The target is a rhodanese domain-containing protein from Alphaproteobacteria. Its site is a patch of helices and loops where several arginines lie among polar and hydrophobic side chains, and the binder is a nanobody.

Target sequence: MSNVSRRGFIGASMAGLALASSAKAGVITSDIDAGALRPSKTTPLGLYLSPTAAHKAMQQDPEILFVDVRDPIEITFVGHPEGLDRIVPLMVATHRVDPRSGQYRMAQNPNVVAEFEALLREKGKSKADPLFVTCRSGSRSAHAVRVLIQAGFTNVWNLTEGFEGDTNDQGARALNGWRNAGLPWGYQLAPGVAWQRPAG

Starting nanobody: EVQLVESGGGLVQAGGSLRLSCAASGFTNSIFVTTWYRQAPGKEREWVAAIDTLGYTQYADSVKGRFTISRDNSKNTVYLQMNSLKPEDTAVYYCNVSQYGFFSDVRYYWGQGTQVTVSS

Computed backbone of the complex, before any changes:
Amino acid sequence: MSNVSRRGFIGASMAGLALASSAKAGVITSDIDAGALRPSKTTPLGLYLSPTAAHKAMQQDPEILFVDVRDPIEITFVGHPEGLDRIVPLMVATHRVDPRSGQYRMAQNPNVVAEFEALLREKGKSKADPLFVTCRSGSRSAHAVRVLIQAGFTNVWNLTEGFEGDTNDQGARALNGWRNAGLPWGYQLAPGVAWQRPAG
Amino acid sequence: EVQLVESGGGLVQAGGSLRLSCAASGFTNSIFVTTWYRQAPGKEREWVAAIDTLGYTQYADSVKGRFTISRDNSKNTVYLQMNSLKPEDTAVYYCNVSQYGFFSDVRYYWGQGTQVTVSS
């Protein structure tokens, strides 16, 4: 009785049948206290994950889609989680400077929904299949999830800590996040992960 | 920079209603969350209601069913309708915007606040 499904494979039947345990492959359990989240990290579906819970779920079901909504330049200099299926930036830096902050302004990607829908088609998935969304610290990904929910996605999860996590009082990202949790990450993109822009 | 101006506060009897407004300008993108906070004397500032640019709303348990947040995009204004007011709602109410800057560092912008006083 091998693993012939992405769901709950241990046991199954030979012996006295190890039945699939609490490990139904499609059951994803949040470990986030929703009441502790700032409003900028919340979503209408209320589906939240820590990095550890997200990684565990994806180890149990490798077909769960995992998308990072950071700017590709952030991926280049900061790194990304292993196991991404795609980068679909919510915003990208422009050459224009905000005179009050002295920082480059960000421009929205107008094709976010279309790019997520194209990923679903490419992977043979529907809007009801599990989709995990991450960013730097959980706020951009919450917005992306909200946009997707309005577009009919029904099983989208926000990684509320993101890749780098929240800042402490000194501005250091030392509190939480995928990388601080010691989960696998790197700089190099696997085939198919890079942002798939429409032909220009 | 985002500029925020609150209005609509005042003195009202318990059980009464007020509508607060937060007029905003200077947005650099359409990805932000507007949140009403309040701070009573001697208390920490707490959020009470939030709305994003997609219309998603949230409420603190203490105000659910009594307060309604809404947005008029044509005026860049967010409203807080406060019904069934209680003396415990007495506070300075602040409008806050959480907007993303460069590399998604969240910027927080605050208005100066508007006083709400609920008399028994």

Residues are numbered sequentially along each chain, not by an antibody scheme. Nothing here is measured in the lab: all structures and outcomes are computed predictions. Each mutant is made from the parent, meaning the best design up to that point.

Ile31Lys + Arg107Lys is predicted to impair binding severely. In the parent, Ile31 of CDR1 rests against the target's Leu90, Met91, Gln108 and His143, while Arg107 of CDR3 hydrogen-bonds to target Gln103. The mutant cannot be placed reliably, so there are no new contacts to inspect. A charge in that partly hydrophobic patch is plausibly costly, but its effect cannot be separated from the change at 107.

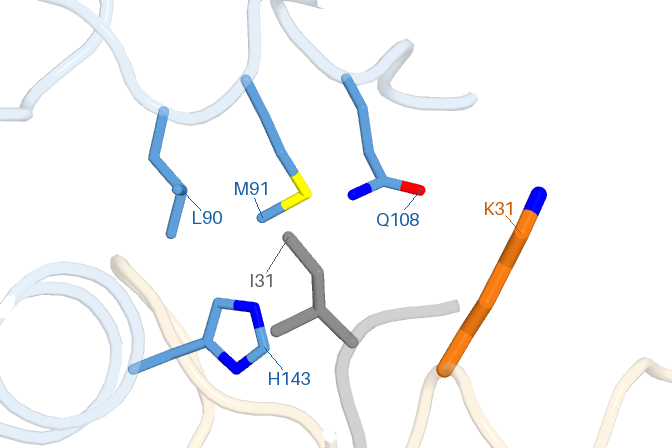
Ile31Lys laid onto the parent's pose, with the old side chain gray, the new one orange, and target Leu90, Met91, Gln108 and His143 blue. Here and below, any dashes link polar atoms that lie close in one sampled model; the text goes by what most predictions agree on, which may be fewer bonds.

With Tyr56Ile + Ser104Arg, the modelled interface deteriorates. Tyr56 in CDR2 lies across the target's Thr42, Thr43, Pro44 and Arg146 and hydrogen-bonds to the Thr43 backbone. Isoleucine, shorter and without a hydroxyl, leaves that threonine loop and touches target Arg146 and Gln150. In CDR3, Arg104 makes a backbone hydrogen bond to target Arg173 where serine had no lasting contact, but the binder's Ser30, Leu54 and Gln58 all lose hydrogen bonds. The losses seem to outweigh the gain.

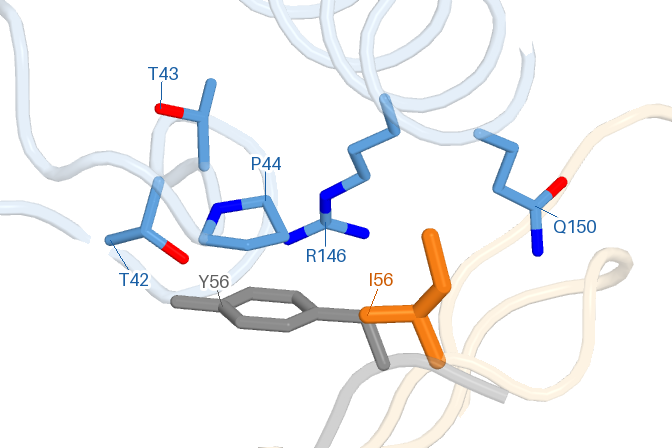
Tyr56Ile with target Thr42, Thr43, Pro44, Arg146 and Gln150.

Ala50Ile + Asp105Asn is strongly disfavored by the calculation. Ala50 of CDR2 sits against target Pro39, and Asp105 of CDR3 forms a salt bridge with target Arg173. A branched side chain may crowd the proline, and an amide gives up the charge pairing. With no dependable structure for the mutant complex, either or both could be responsible.

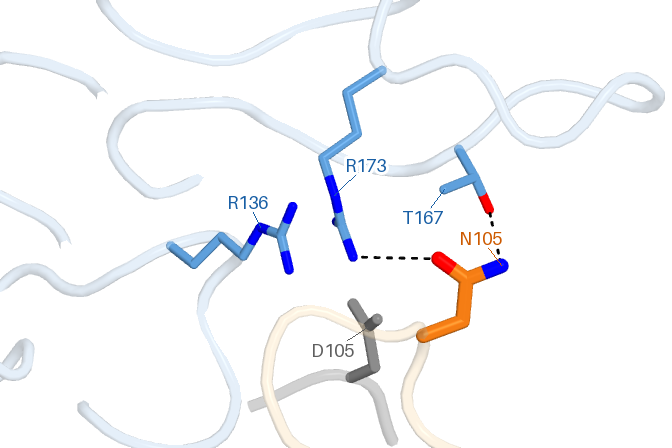
Asp105Asn with target Arg136, Thr167 and Arg173.

For Ile31Leu + Asp105Glu, the modelled interaction gets weaker. Leu31 keeps the same target neighbours as isoleucine. Glu105 retains the charge but not the salt bridge to target Arg173, and only grazes Arg136, while the binder's Tyr56 comes away from target Thr42 and Thr43. The contacts cast more suspicion on the longer acid than on the leucine, without settling the matter.

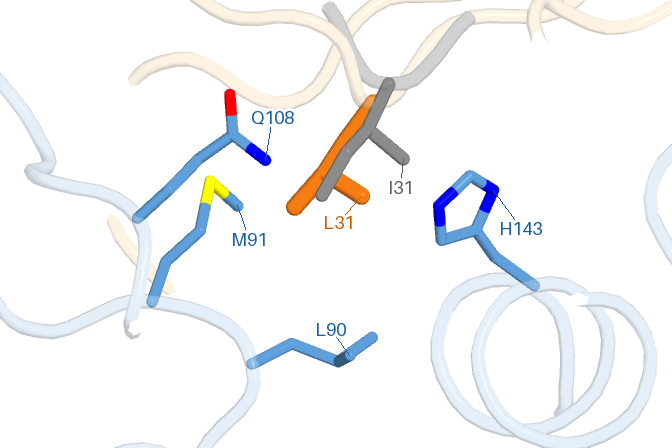
Ile31Leu with target Leu90, Met91, Gln108 and His143.

Tyr56Arg + Phe102Ser is predicted to be very damaging. It removes both the ring that covers the target's Thr42 to Pro44 stretch and a CDR3 ring that brushes target Ala93, Gln103, Tyr104 and Met106. No convincing placement emerges. An arginine next to target Arg146 might be repelled, though that is an inference from the parent alone.

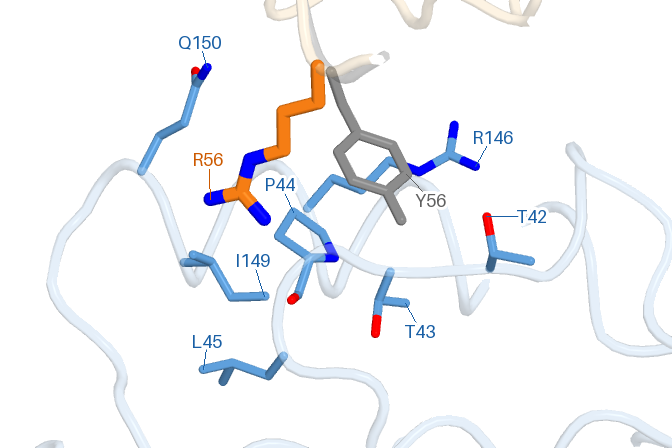
Tyr56Arg laid onto the parent's pose, with target Thr42 through Leu45, Arg146, Ile149 and Gln150.

The calculation disfavors Phe102Asn + Asp105Trp. Asn102 exchanges the phenylalanine's light contacts for packing and a hydrogen bond with target Gln103. Trp105, however, hardly reaches target Arg173, with which the aspartate was paired, and the binder's Tyr56 loses touch with target Thr42. Probably the new polar contact does not repay the lost ring and salt bridge.

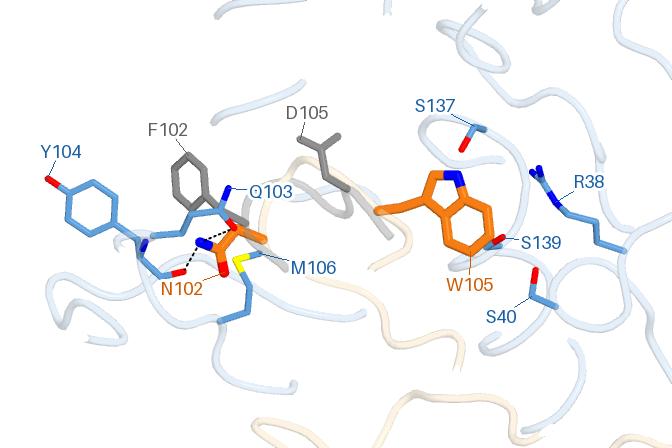
Phe102Asn + Asp105Trp with target Arg38, Ser40, Gln103, Tyr104, Met106, Ser137 and Ser139.

Ile31Ala + Gly101Ser makes the modelled interface deteriorate sharply. Alanine holds none of the isoleucine's contacts around target Leu90 and Met91. In CDR3, Ser101 hydrogen-bonds to target Gln103, where glycine only skimmed Met106, and the binder's Asp105 gains a bond to target Ser137. Against that, binder Ser30 loses its bond to target Gln108, and binder Leu54 lets go of target Gln150. This suggests that bulk at 31 helps seat CDR1 and CDR2, although replacing a flexible glycine may also matter.

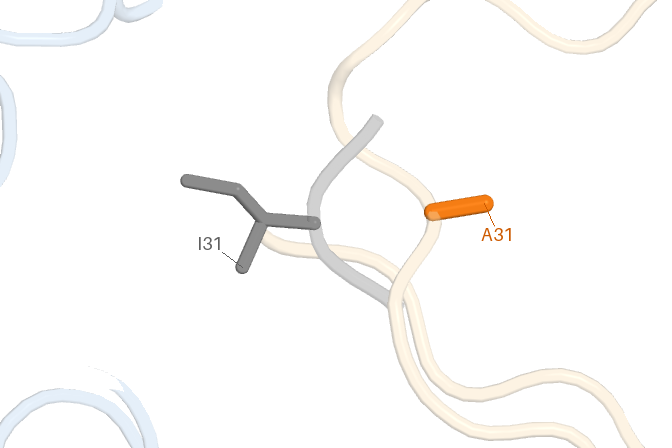
Ile31Ala, with the parent laid onto the mutant's pose and no target residue near enough to be drawn.

Ser98Glu is predicted to improve binding. Serine at this CDR3 position has no persistent partner, whereas glutamate forms a salt bridge with target Arg38, hydrogen-bonds to Ser40 and Ser139, and packs against Ser40. The longer side chain appears to deliver a carboxylate to a cluster of donors with a positive charge beside it. The binder's Tyr56 loses its packing on target Thr42, but the net gain belongs to this single change, and the mutant becomes the parent.

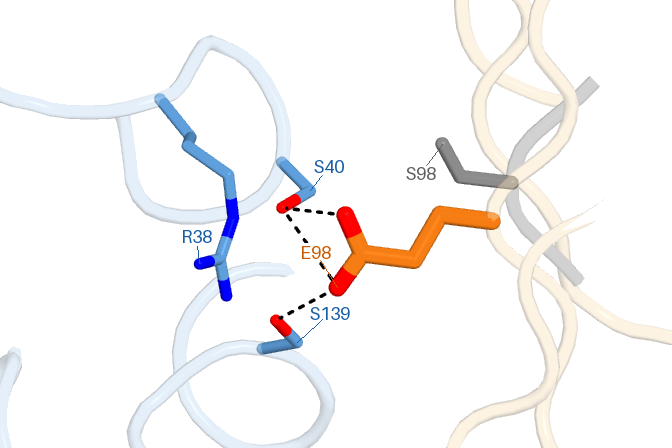
Ser98Glu with target Arg38, Ser40 and Ser139.

With Ile31Leu + Gln58Val, the modelled interface improves, and both changes are carried forward. Leu31 again occupies the isoleucine's patch. In CDR2, Val58 gives up the glutamine's hydrogen bond to target Thr42 and makes only glancing contact there and at Pro39. The binder's Tyr56 regains its packing on Thr42, while its Asp52 stops packing against target Arg146. A smaller residue at 58 may let the tyrosine settle, but the contacts do not clearly explain the gain.

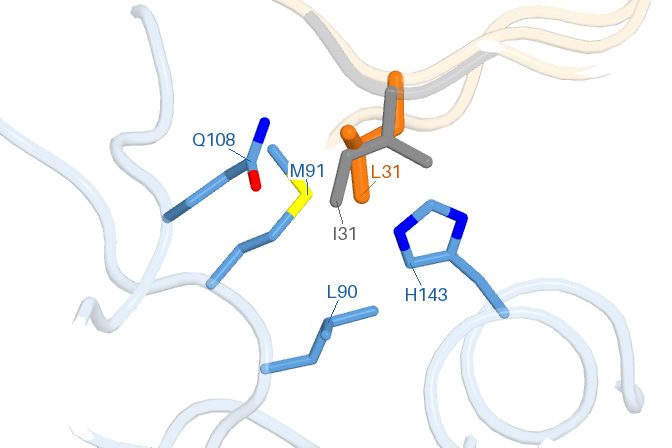
Ile31Leu among target Leu90, Met91, Gln108 and His143.

The modelled interaction for Tyr56Ile + Tyr100Ala gets much weaker. Ile56 touches target Pro44, Arg146 and Gln150 but loses Thr42 and Thr43, including the hydrogen bond that tyrosine now makes to Thr42. In CDR3, Tyr100 lay against target Ser139 and His143, and alanine merely brushes Met91. The binder's Thr35 picks up target Pro39, but its Leu31 and Leu54 lose packing on target Gln108 and Arg146, respectively. Removing both rings seems to loosen the surrounding interface.

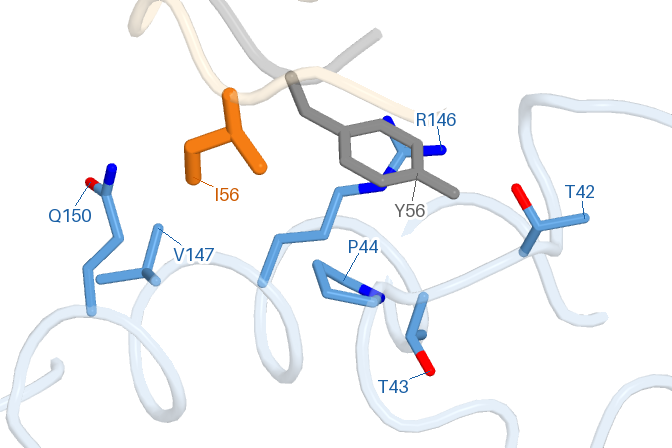
Tyr56Ile with target Thr42, Thr43, Pro44, Arg146, Val147 and Gln150.

Tyr100Ala + Phe103Asp is predicted to be advantageous and becomes the parent. The nanobody shifts on the target, and Ala100 now nestles against target Met91 and His143. The binder's Phe103, in CDR3, had only marginal contact with target Gln103 and Arg136. Aspartate forms a salt bridge with target Arg173 and engages Gln103 through packing and a backbone hydrogen bond. Elsewhere, binder Val2 gains a backbone hydrogen bond to target Arg100, and binder Asp52 and Glu98 pack against target Arg146 and Arg38, although binder Tyr108 loses its bond to Arg38.

Since Tyr100Ala also appears in the preceding mutant, the loss there may owe more to Tyr56Ile. Alternatively, alanine may suit only this shifted arrangement, and neither change here can take the credit alone.

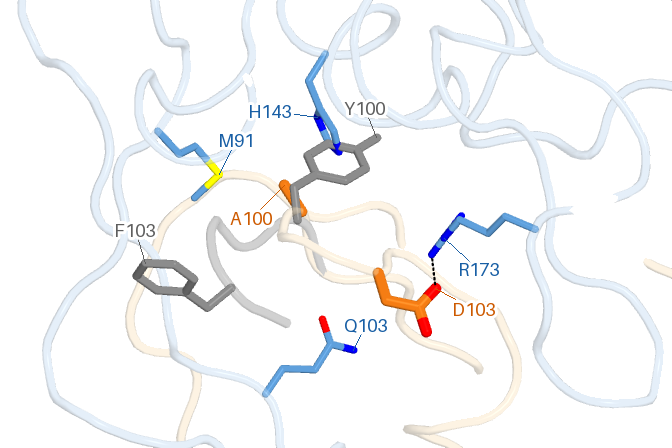
Tyr100Ala + Phe103Asp, with the parent laid onto the mutant's pose, beside target Met91, Gln103, His143 and Arg173.

Leu54Gln + Glu98Gln is heavily disfavored by the calculation. Leu54 in CDR2 lies on target Arg146 and Val147 and makes a backbone hydrogen bond to Gln150, whereas glutamine only skims His143 and Gln150. Gln98 keeps a hydrogen bond to target Ser40 but loses Ser139 and the Arg38 salt bridge. The nanobody moves, its Tyr56 gaining a bond to the target's Thr43 backbone while its Leu31, Val33 and Asp52 lose packing. Both the lost charge and the lost hydrophobic surface probably contribute.

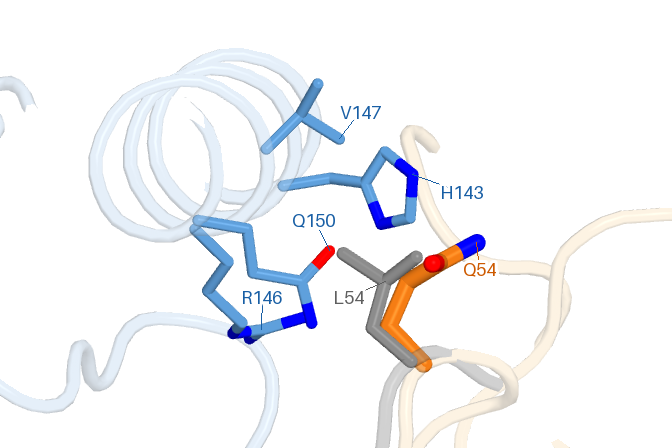
Leu54Gln with target His143, Arg146, Val147 and Gln150.

Glu98Arg on its own is predicted to impair binding greatly. The mutant has no trustworthy placement, but the parent suggests why: a long, positive side chain replaces the carboxylate that paired with target Arg38 and accepted hydrogen bonds from Ser40 and Ser139. Together with the serine and glutamine results, this points to a preference for negative charge here.

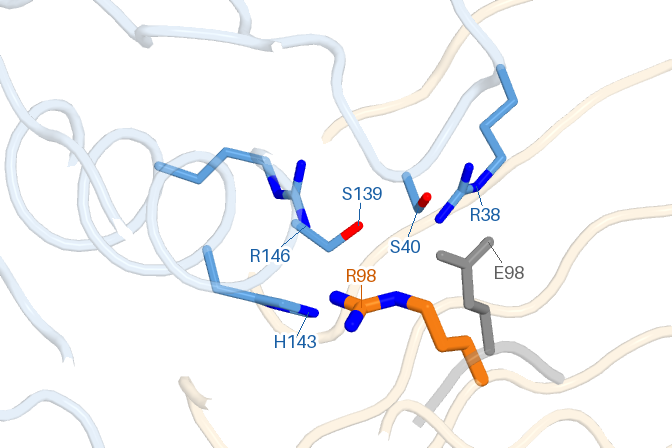
Glu98Arg laid onto the parent's pose, with target Arg38, Ser40, Ser139, His143 and Arg146.

Leu54Ile is predicted to be tolerated, with essentially no change, so the parent keeps its leucine. Isoleucine preserves the contacts with target Arg146 and Val147 and the backbone hydrogen bond to Gln150, and also packs against that glutamine. This helix surface apparently accepts either branching pattern.

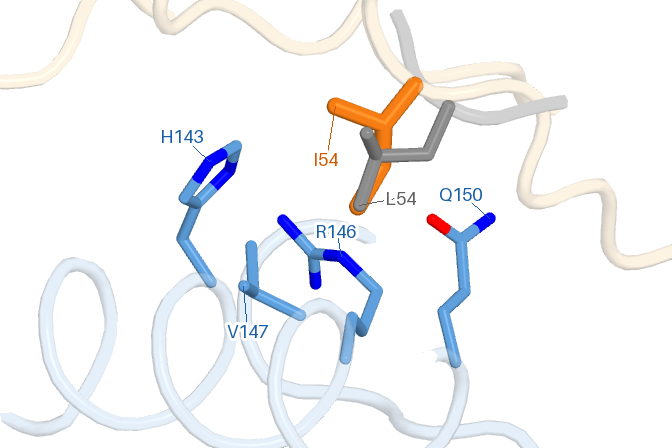
Leu54Ile with target His143, Arg146, Val147 and Gln150.

With Tyr56Trp, the modelled interaction weakens. The indole still covers target Thr42, Pro44 and Arg146, but the Thr43 contact and the hydrogen bond to Thr42 disappear. The binder's Asp52 and Leu54 stop packing on Arg146, and its Val2 loses the bond to target Arg100. Binder Thr35 gains target Pro39, and binder Asp105 pairs with target Arg173 while approaching the like-charged Asp166. An aromatic ring alone seems insufficient, with tyrosine's size and hydroxyl both likely to count.

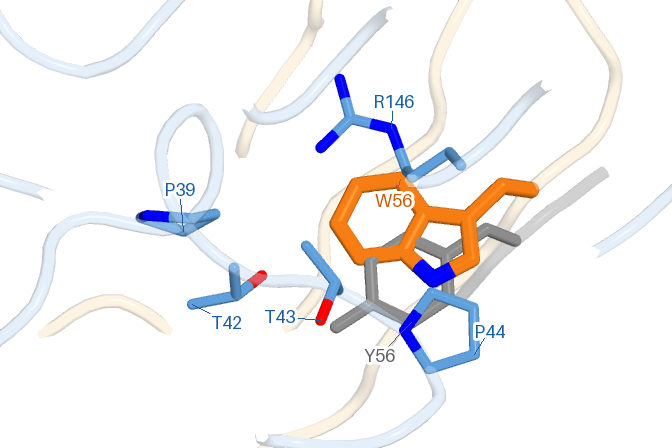
Tyr56Trp with target Pro39, Thr42, Thr43, Pro44 and Arg146.

Asp103Glu leaves predicted binding about where it was, and the aspartate stays. Glutamate keeps the salt bridge to target Arg173 but drops the packing and backbone hydrogen bond with target Gln103. The charge pair therefore looks more important at this position than the exact length of the side chain.

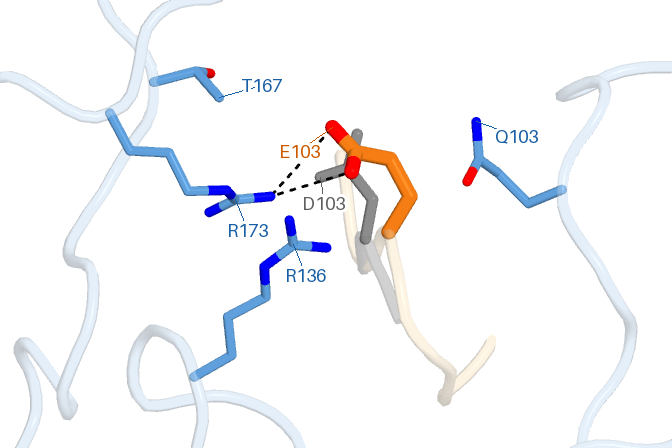
Asp103Glu with target Gln103, Arg136, Thr167 and Arg173.

The best design overall carries Ile31Leu + Gln58Val + Ser98Glu + Tyr100Ala + Phe103Asp. Its interface is modelled with confidence, and the calculation favors it over the starting nanobody by a wide margin.

Final sequence: EVQLVESGGGLVQAGGSLRLSCAASGFTNSLFVTTWYRQAPGKEREWVAAIDTLGYTVYADSVKGRFTISRDNSKNTVYLQMNSLKPEDTAVYYCNVEQAGFDSDVRYYWGQGTQVTVSS

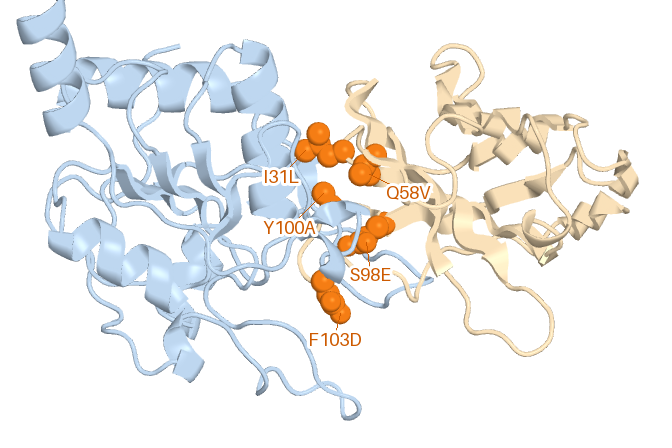
The whole final complex, with the target pale blue, the binder pale orange and the side chains that differ from the start as orange spheres.

What the predictions favor against this target is a set of well-placed acids facing its arginines, supported by hydrophobic packing. The clearest case is glutamate at binder position 98, reaching target Arg38, Ser40 and Ser139. Either acid serves at 103, opposite target Arg173, and the binder's Asp52, never varied, pairs with target Arg146. Tyrosine is preferred at 56, spanning the target's Thr42 loop and Arg146. Leucine or isoleucine suits both 31, against target Leu90 and Met91, and 54, against target Val147. Valine at 58 and alanine at 100 fit, though each is supported only alongside another change, and the binder's Phe102 ends up packed among target Glu74, Ala93, Tyr104 and Met106.

The predictions argue most directly against arginine at 98 and tryptophan at 56. On the less certain evidence of paired changes, they also discourage neutralizing 98, a small or charged residue at 31, a polar one at 54 or 102, isoleucine or arginine at 56, extra bulk at 50, and replacing the binder's Asp105. A new hydrogen bond is a poor trade in these models when established packing or a salt bridge is lost along with it.